Designing a minibinder against a DUF4142 protein

The surface this binder covers, on a DUF4142 domain-containing protein from Dactylosporangium, is built mostly from helices. Leucines and alanines make up much of it, with a tryptophan and some polar side chains among them. The binder, 67 residues long, lays two helices across this patch.

Target sequence: MPTDMPVPTDTATPAPTDSPSDTPAPTDTAASGPLSAQDSAFVLAAGYGGNFEVAAGSLAKARGYSAGVRDFGAKMISDHNRAGTKLSILAKSLGTSTPDLPDSAQQNIINAWSRLEGLLFDCAYVPAEYLDHLGAVALFENEAAHGDNPDLVRFARETLPTLQEHKRMITSALSALDCNG

Starting binder: EKPISKEEFLSVLEDSLDAVEKIFEESVESDEGLSDEEKEEKINEFKQIREELLQKAAEFYEKLAQQ

All the structures and effects on binding described here are computed, and none has been measured in a laboratory. Each variant carries mutations in the binder and is compared with the parent sequence, meaning the best design up to that point.

The first variant combines p.Phe24Trp, p.Phe46Leu, p.Leu53Tyr and p.Phe60Val. On the first helix, Phe24 covers target Gly135 and Ala138. On the second, Phe46 touches target Leu131, Leu53 meets target Pro127, Leu131 and Leu174, and Phe60 rests on target Leu119, Cys123 and Cys179. Is this variant the better binder?

Prediction: No, it is predicted to be worse, and it cannot be placed reliably on the target. The larger rings at 24 and 53 may crowd the interface, but no single mutation can be blamed.

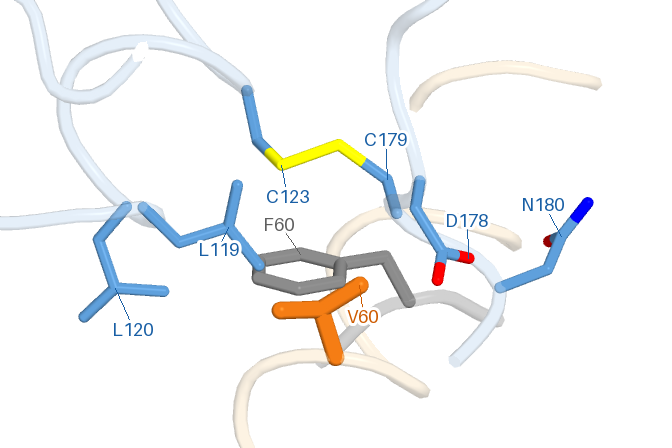
The p.Phe60Val site near target Leu119, Cys123 and Cys179, with the old side chain gray, the new one orange and target residues blue. These views use one predicted model apiece and draw its polar contacts as dashes; the discussion ignores those that don't recur across predictions.

Next come p.Ser16Ile, p.Ile23Met, p.Phe46Glu and p.Phe60Ser. Ser16, on the first helix, touches target Ile109 and hydrogen bonds to target Trp113, while Ile23 grazes target Gln106 and Leu139. The phenylalanines sit as just described. How does this variant bind compared with the parent sequence?

Prediction: Its modelled binding is about the same, so the parent stays. Ile16 loses the hydrogen bond but adds target Ala112, and Met23 settles against target Gln106. Glu46 still reaches target Leu131, Ser60 keeps only target Cys179, and binder Phe9 gains target Leu116. Gains and losses may cancel.

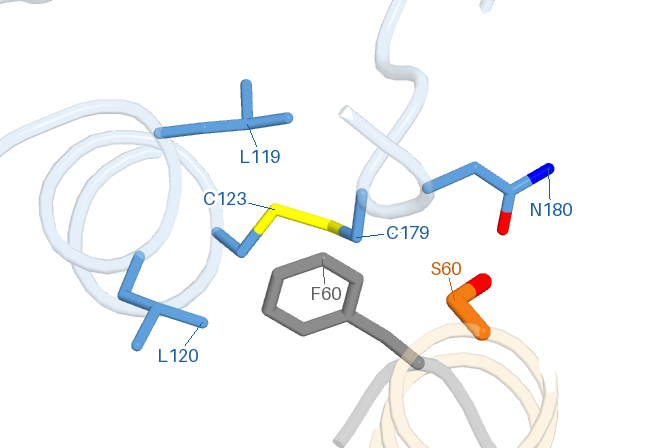
The p.Phe60Ser site with target Leu119, Cys123 and Cys179.

The mutation p.Phe9Tyr adds a hydroxyl to a first-helix ring that lies against target Leu120, Cys123 and Ala124. Would someone ordering this variant get a better or worse binder?

Prediction: Neither, binding is expected to be about the same, and Phe9 stays. Tyrosine keeps those contacts and hydrogen bonds to the backbone of target Cys123. That bond may only repay the cost of taking the hydroxyl out of water.

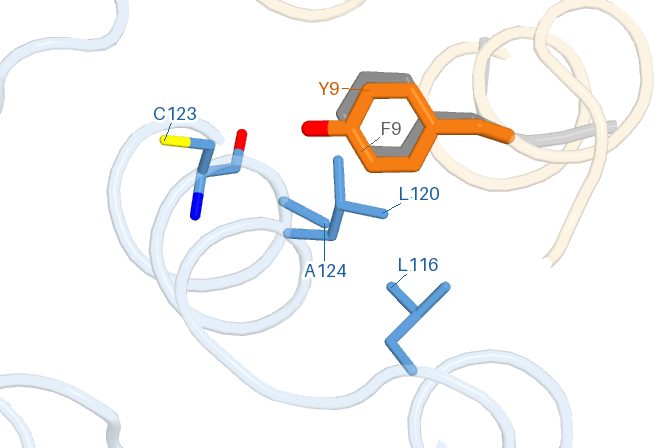
The p.Phe9Tyr site with target Leu116, Leu120, Cys123 and Ala124.

Late in the first helix, p.Ser27Ala removes the hydroxyl from a serine that touches target Leu139. Does it reduce affinity?

Prediction: Yes, computed affinity falls, and no dependable bound arrangement emerges. Alanine usually suits a helix, and the serine's contact does not explain the loss.

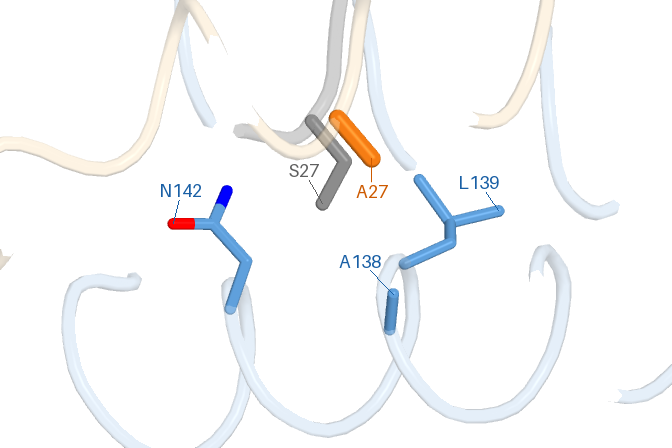
The p.Ser27Ala site with target Ala138, Leu139 and Asn142.

In the middle of that helix, p.Leu17Arg replaces a leucine lying on target Ala128 and Leu131. Does arginine make the better binder?

Prediction: No, the variant is predicted to be worse, and its position on the target is uncertain. A likely reason is that these nonpolar neighbours offer nothing to compensate for burying a charge.

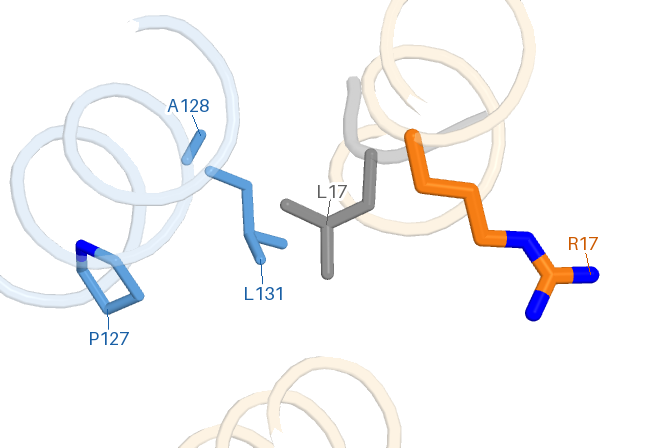
The p.Leu17Arg site with target Pro127, Ala128 and Leu131.

On the second helix, p.Phe46Pro replaces the ring that leans on target Leu131. How does binding compare with that of the parent sequence?

Prediction: It is weaker in the model, with no trustworthy placement. Proline lacks the backbone amide hydrogen that helical bonding uses, so it probably distorts the helix.

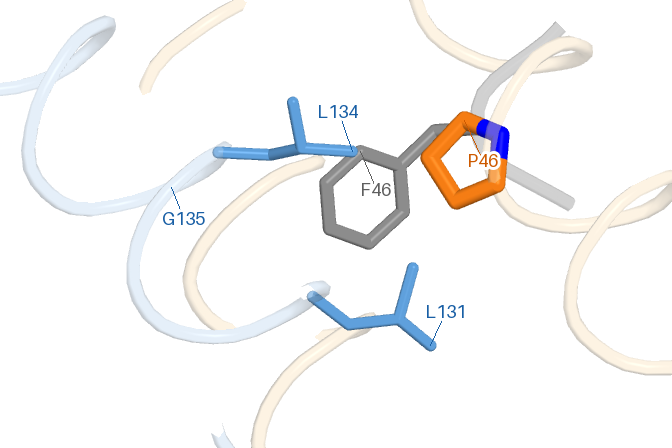
The p.Phe46Pro site with target Leu131, Leu134 and Gly135.

Another variant joins p.Ile23Leu, p.Leu53Met, p.Phe60Ala and p.Gln67Glu. Ile23 only brushes the target, and the terminal Gln67 has no lasting contact. Leu53 sits among target Pro127, Leu131 and Leu174, and Phe60 covers target Leu119, Cys123 and Cys179. Should we expect better or worse binding?

Prediction: Worse. Predicted binding drops, and the complex is too uncertain to read contacts from. Poorer packing at 53 or 60 is plausible, though the effects cannot be separated.

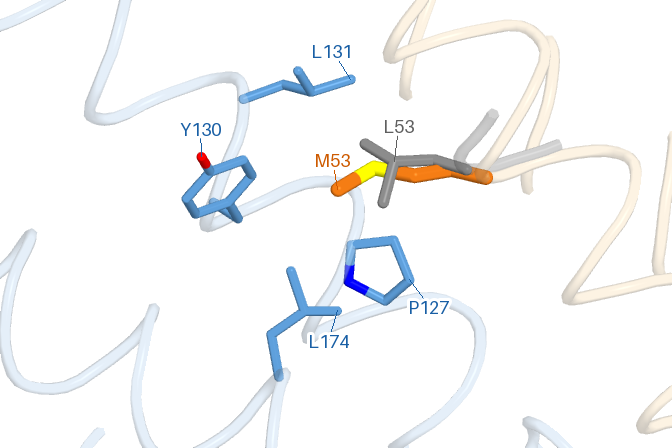
The p.Leu53Met site with target Pro127, Tyr130, Leu131 and Leu174.

Now consider p.Phe9Leu, p.Leu13Tyr, p.Val20Leu and p.Phe46Lys. Phe9 and its first-helix neighbour Leu13 both touch target Ala124. Val20 meets target Leu131 and Asp132, and Phe46 shares that same leucine. Does this set lower affinity?

Prediction: Yes, modelled affinity falls sharply, and the binder finds no convincing position. Larger side chains at 13 and 20 could hold the helix off the target, although the other mutations may contribute.

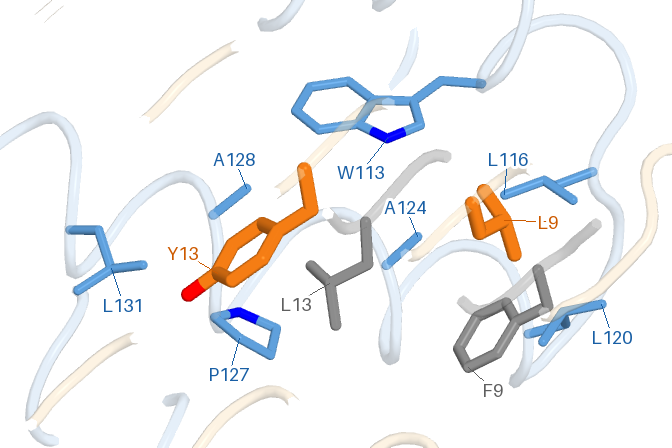
The p.Phe9Leu and p.Leu13Tyr sites with target Trp113, Leu120, Ala124 and Ala128.

On its own, p.Leu13Trp puts an indole ring where leucine meets target Ala124. Is this the better binder?

Prediction: No, it is predicted to be far worse, with no reliable bound structure. Space at position 13 appears limited, which would also fit the result for the variant carrying Tyr13.

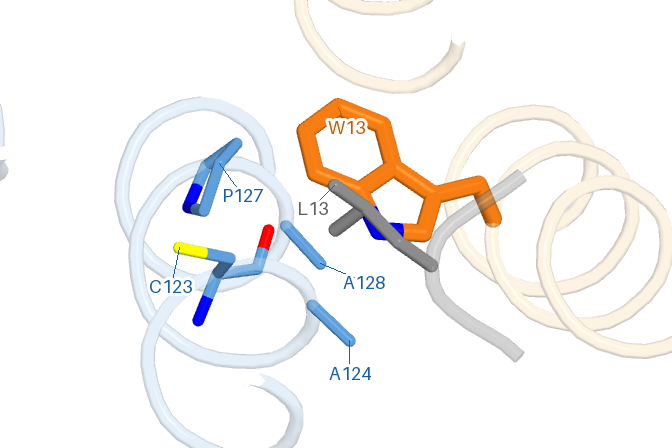
The p.Leu13Trp site with target Cys123, Ala124, Pro127 and Ala128.

In the loop between the binder's helices, p.Asp31Met replaces an aspartate that touches target Asn142 and hydrogen bonds to target His146. How does this variant bind relative to the parent sequence?

Prediction: It binds far more tightly in the model and becomes the new parent. Met31 stays against target Asn142 and gives up the histidine bond, while the backbone of binder Glu32 gains a hydrogen bond to that asparagine. A longer, uncharged side chain may be cheaper to bury and may let the loop settle more favorably.

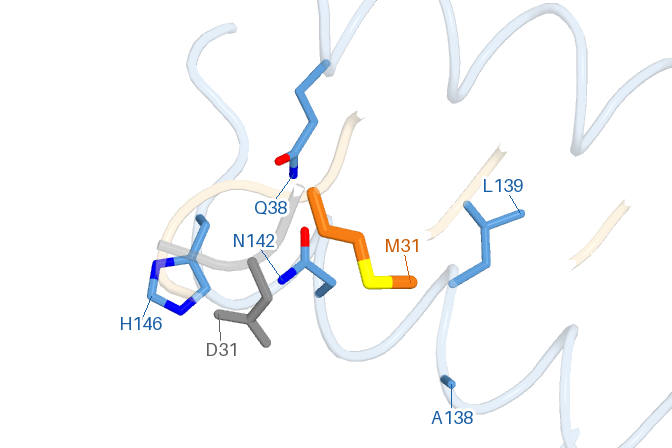
The p.Asp31Met site with target Ala138, Asn142 and His146.

With Met31 in place, p.Glu59Lys reverses a charge on the second helix, where the glutamate makes no consistent target contact. Does binding get better or worse?

Prediction: Neither, computed binding is about the same, and the mutation is dropped. Lysine also finds no steady partner, which probably explains the indifference.

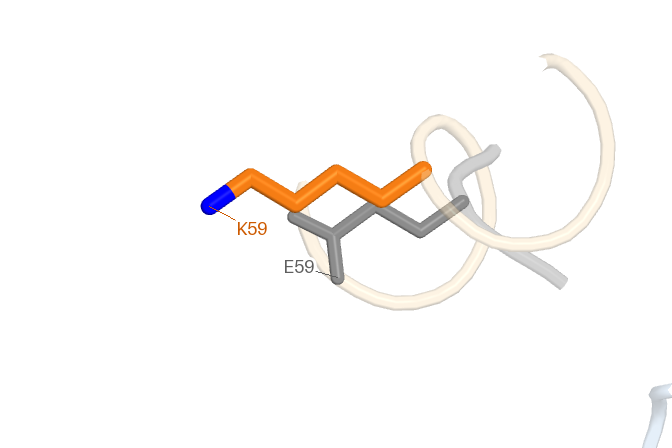
The p.Glu59Lys site, with no target residue close enough to draw.

The next set is p.Phe9Val, p.Leu13Ile, p.Phe46Val and p.Phe60Asn. Phe9 and Leu13 cover the area around target Ala124, and Phe60 lies on target Leu119, Cys123 and Cys179. In this parent, Phe46 spans target Leu131, Leu134 and Gly135. Do these mutations reduce affinity?

Prediction: No, predicted affinity stays roughly level, and the parent is retained. Val9 keeps only target Leu120, Val46 keeps only target Leu131, and binder Ser16 loses target Ile109. However, Ile13 adds target Cys123, binder Leu17 adds target Pro127, and Asn60 touches target Cys179 while hydrogen bonding to target Asn180. These gains may offset the missing rings.

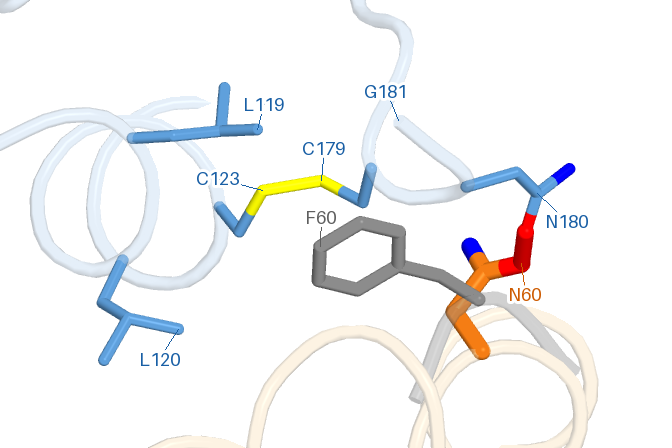
The p.Phe60Asn site with target Cys123, Cys179 and Asn180.

A different set brings together p.Leu13Val, p.Ser30Tyr, p.Met31Gln and p.Phe46Ile. Ser30, at the end of the first helix, skims target Gln38 and Ala41, and Met31 touches target Asn142. Leu13 meets target Ala124, and Phe46 lies over target Leu131, Leu134 and Gly135. Is this variant the better binder?

Prediction: No, it is predicted to be comparable and is not carried forward. Val13 and Gln31 keep their predecessors' partners, and Tyr30 rests on target Ala37 and Ala41. Ile46 loses target Gly135, binder Phe9 loses target Ala124, and binder Ile49 gains target Tyr130. Glutamine may substitute at 31 because it too is long and neutral, unless Tyr30 is masking a loss.

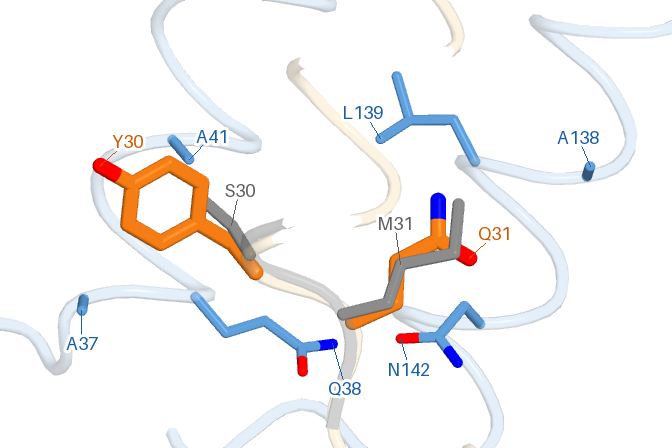
The p.Met31Gln and p.Ser30Tyr sites with target Ala37, Ala41 and Asn142.

The mutation p.Phe9Tyr returns on the Met31 parent, where Phe9 still touches target Leu120, Cys123 and Ala124. Is binding better or worse in this setting?

Prediction: Neither, modelled binding is about the same, so the parent stands. Tyr9 preserves the packing and again bonds to the backbone of target Cys123, apparently for little net gain.

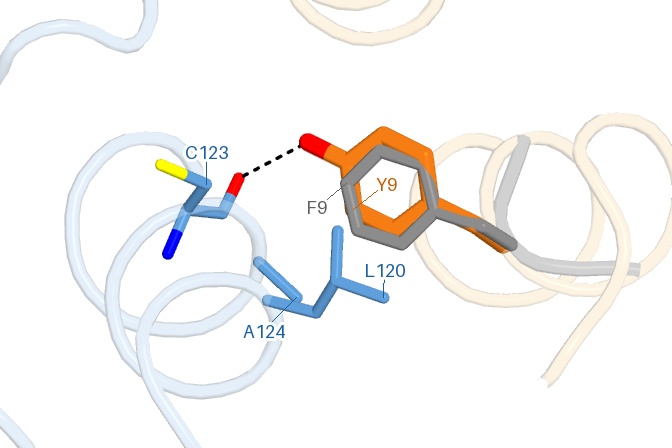
The p.Phe9Tyr site with target Leu120, Cys123 and Ala124.

Here p.Phe9Tyr is accompanied by p.Leu17Phe, p.Glu32Gly and p.Lys56Asn. Phe9 sits as before, and Leu17 touches target Ala128 and Leu131. In the loop, Glu32 leans on target Gln38 and hydrogen bonds through its backbone to target Gln38 and Asn142. Lys56, on the second helix, has no regular partner. Does the combination reduce affinity?

Prediction: No, it raises predicted affinity, and all four mutations enter the parent sequence. Tyr9 trades target Cys123 for Leu116 and hydrogen bonds to the backbone of target Leu120 and Ala124. Phe17 adds target Pro127, Gly32 keeps the backbone bonds, and Asn56 reaches target Asn180. Elsewhere, binder Leu64 gains target Leu120, while Phe46 loses target Leu134 and Gly135, and Leu53 loses target Tyr130.

The ring at 17 may fill its nonpolar patch more fully, and glycine may relax the loop. Tyr9 alone makes little difference, so the gain probably depends on at least one of its companions, but none is isolated.

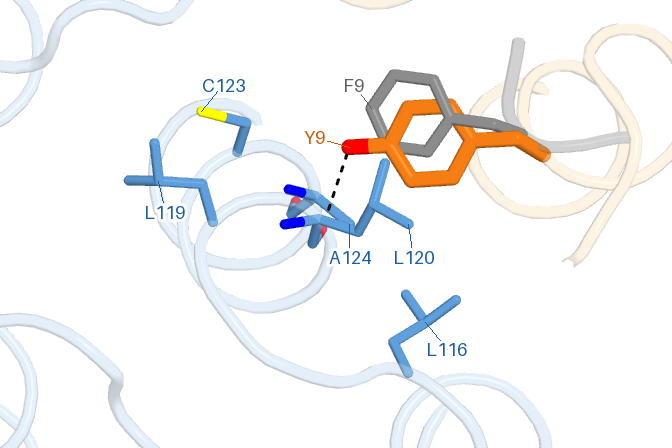
The p.Phe9Tyr site with target Leu116, Leu120 and Ala124.

In this parent, Glu59 lightly brushes target Asn180 and Gly181. How does a p.Glu59Lys variant compare now?

Prediction: It is expected to bind much as the parent does, and Glu59 stays. Lysine brushes the same residues, while binder Leu53 loses target Leu174. Position 59 seems too peripheral for its charge to matter.

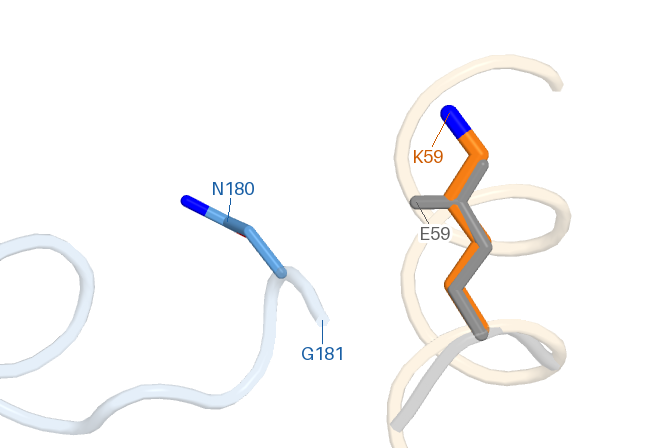
The p.Glu59Lys site with target Asn180 and Gly181.

Back in the loop, p.Gly33Leu adds a side chain where glycine makes glancing contact with target His146. Would ordering this variant bring better or worse binding?

Prediction: Worse. Computed binding drops, so Gly33 stays. Leucine still only grazes the histidine, and the binder shifts on the target. Binder Phe24 and Ser27 gain target Ala138, and the Gly32 backbone bonds to target His146. Meanwhile, binder Ser16 loses its packing and hydrogen bond with target Trp113, and Ala19 loses target Ile109. Glycine may allow a loop shape that keeps the whole first helix seated.

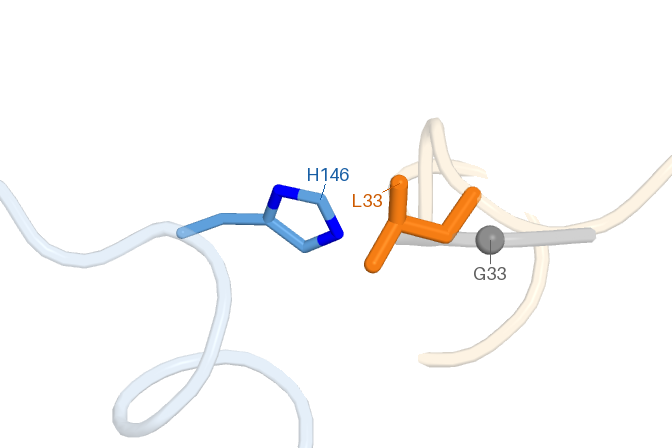
The p.Gly33Leu site near target His146, with the old binder laid onto the new pose.

The best design overall carries p.Phe9Tyr, p.Leu17Phe, p.Asp31Met, p.Glu32Gly and p.Lys56Asn. It is predicted to bind far better than the starting binder, and its interface is modelled with confidence.

Final binder: EKPISKEEYLSVLEDSFDAVEKIFEESVESMGGLSDEEKEEKINEFKQIREELLQNAAEFYEKLAQQ

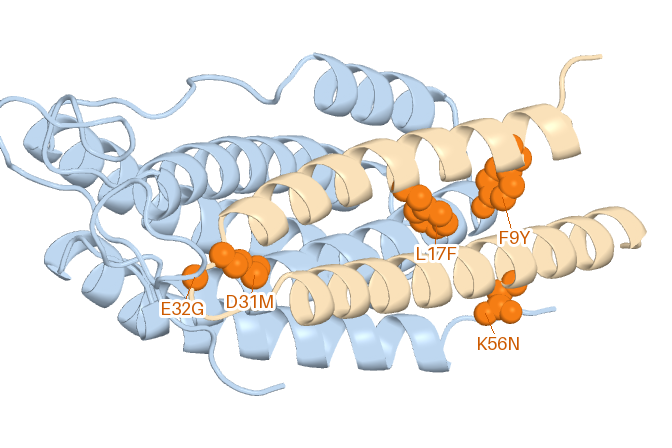
The whole final complex, with the target pale blue, the binder pale orange and side chains that differ from the start as orange spheres.

Against this target, the predictions favor a closely fitted nonpolar core. Binder Phe17, Val20, Phe46, Ile49 and Leu53, joined by Arg50, surround target Leu131, while binder Tyr9, Phe60, Tyr61 and Leu64 gather around target Leu120. Position 17 suits leucine or phenylalanine, and position 13 suits a modest aliphatic side chain such as leucine, isoleucine or valine. Positions 9, 46 and 60 accept smaller residues in some combinations.

At the loop, the predictions favor a long, uncharged residue at 31, where methionine gives the clearest single gain, together with backbone hydrogen bonds from position 32 to target Gln38 and Asn142. They also favor keeping binder Ser27 and Gly33, and avoiding large aromatics at 13, arginine at 17, aspartate at 31 and proline at 46.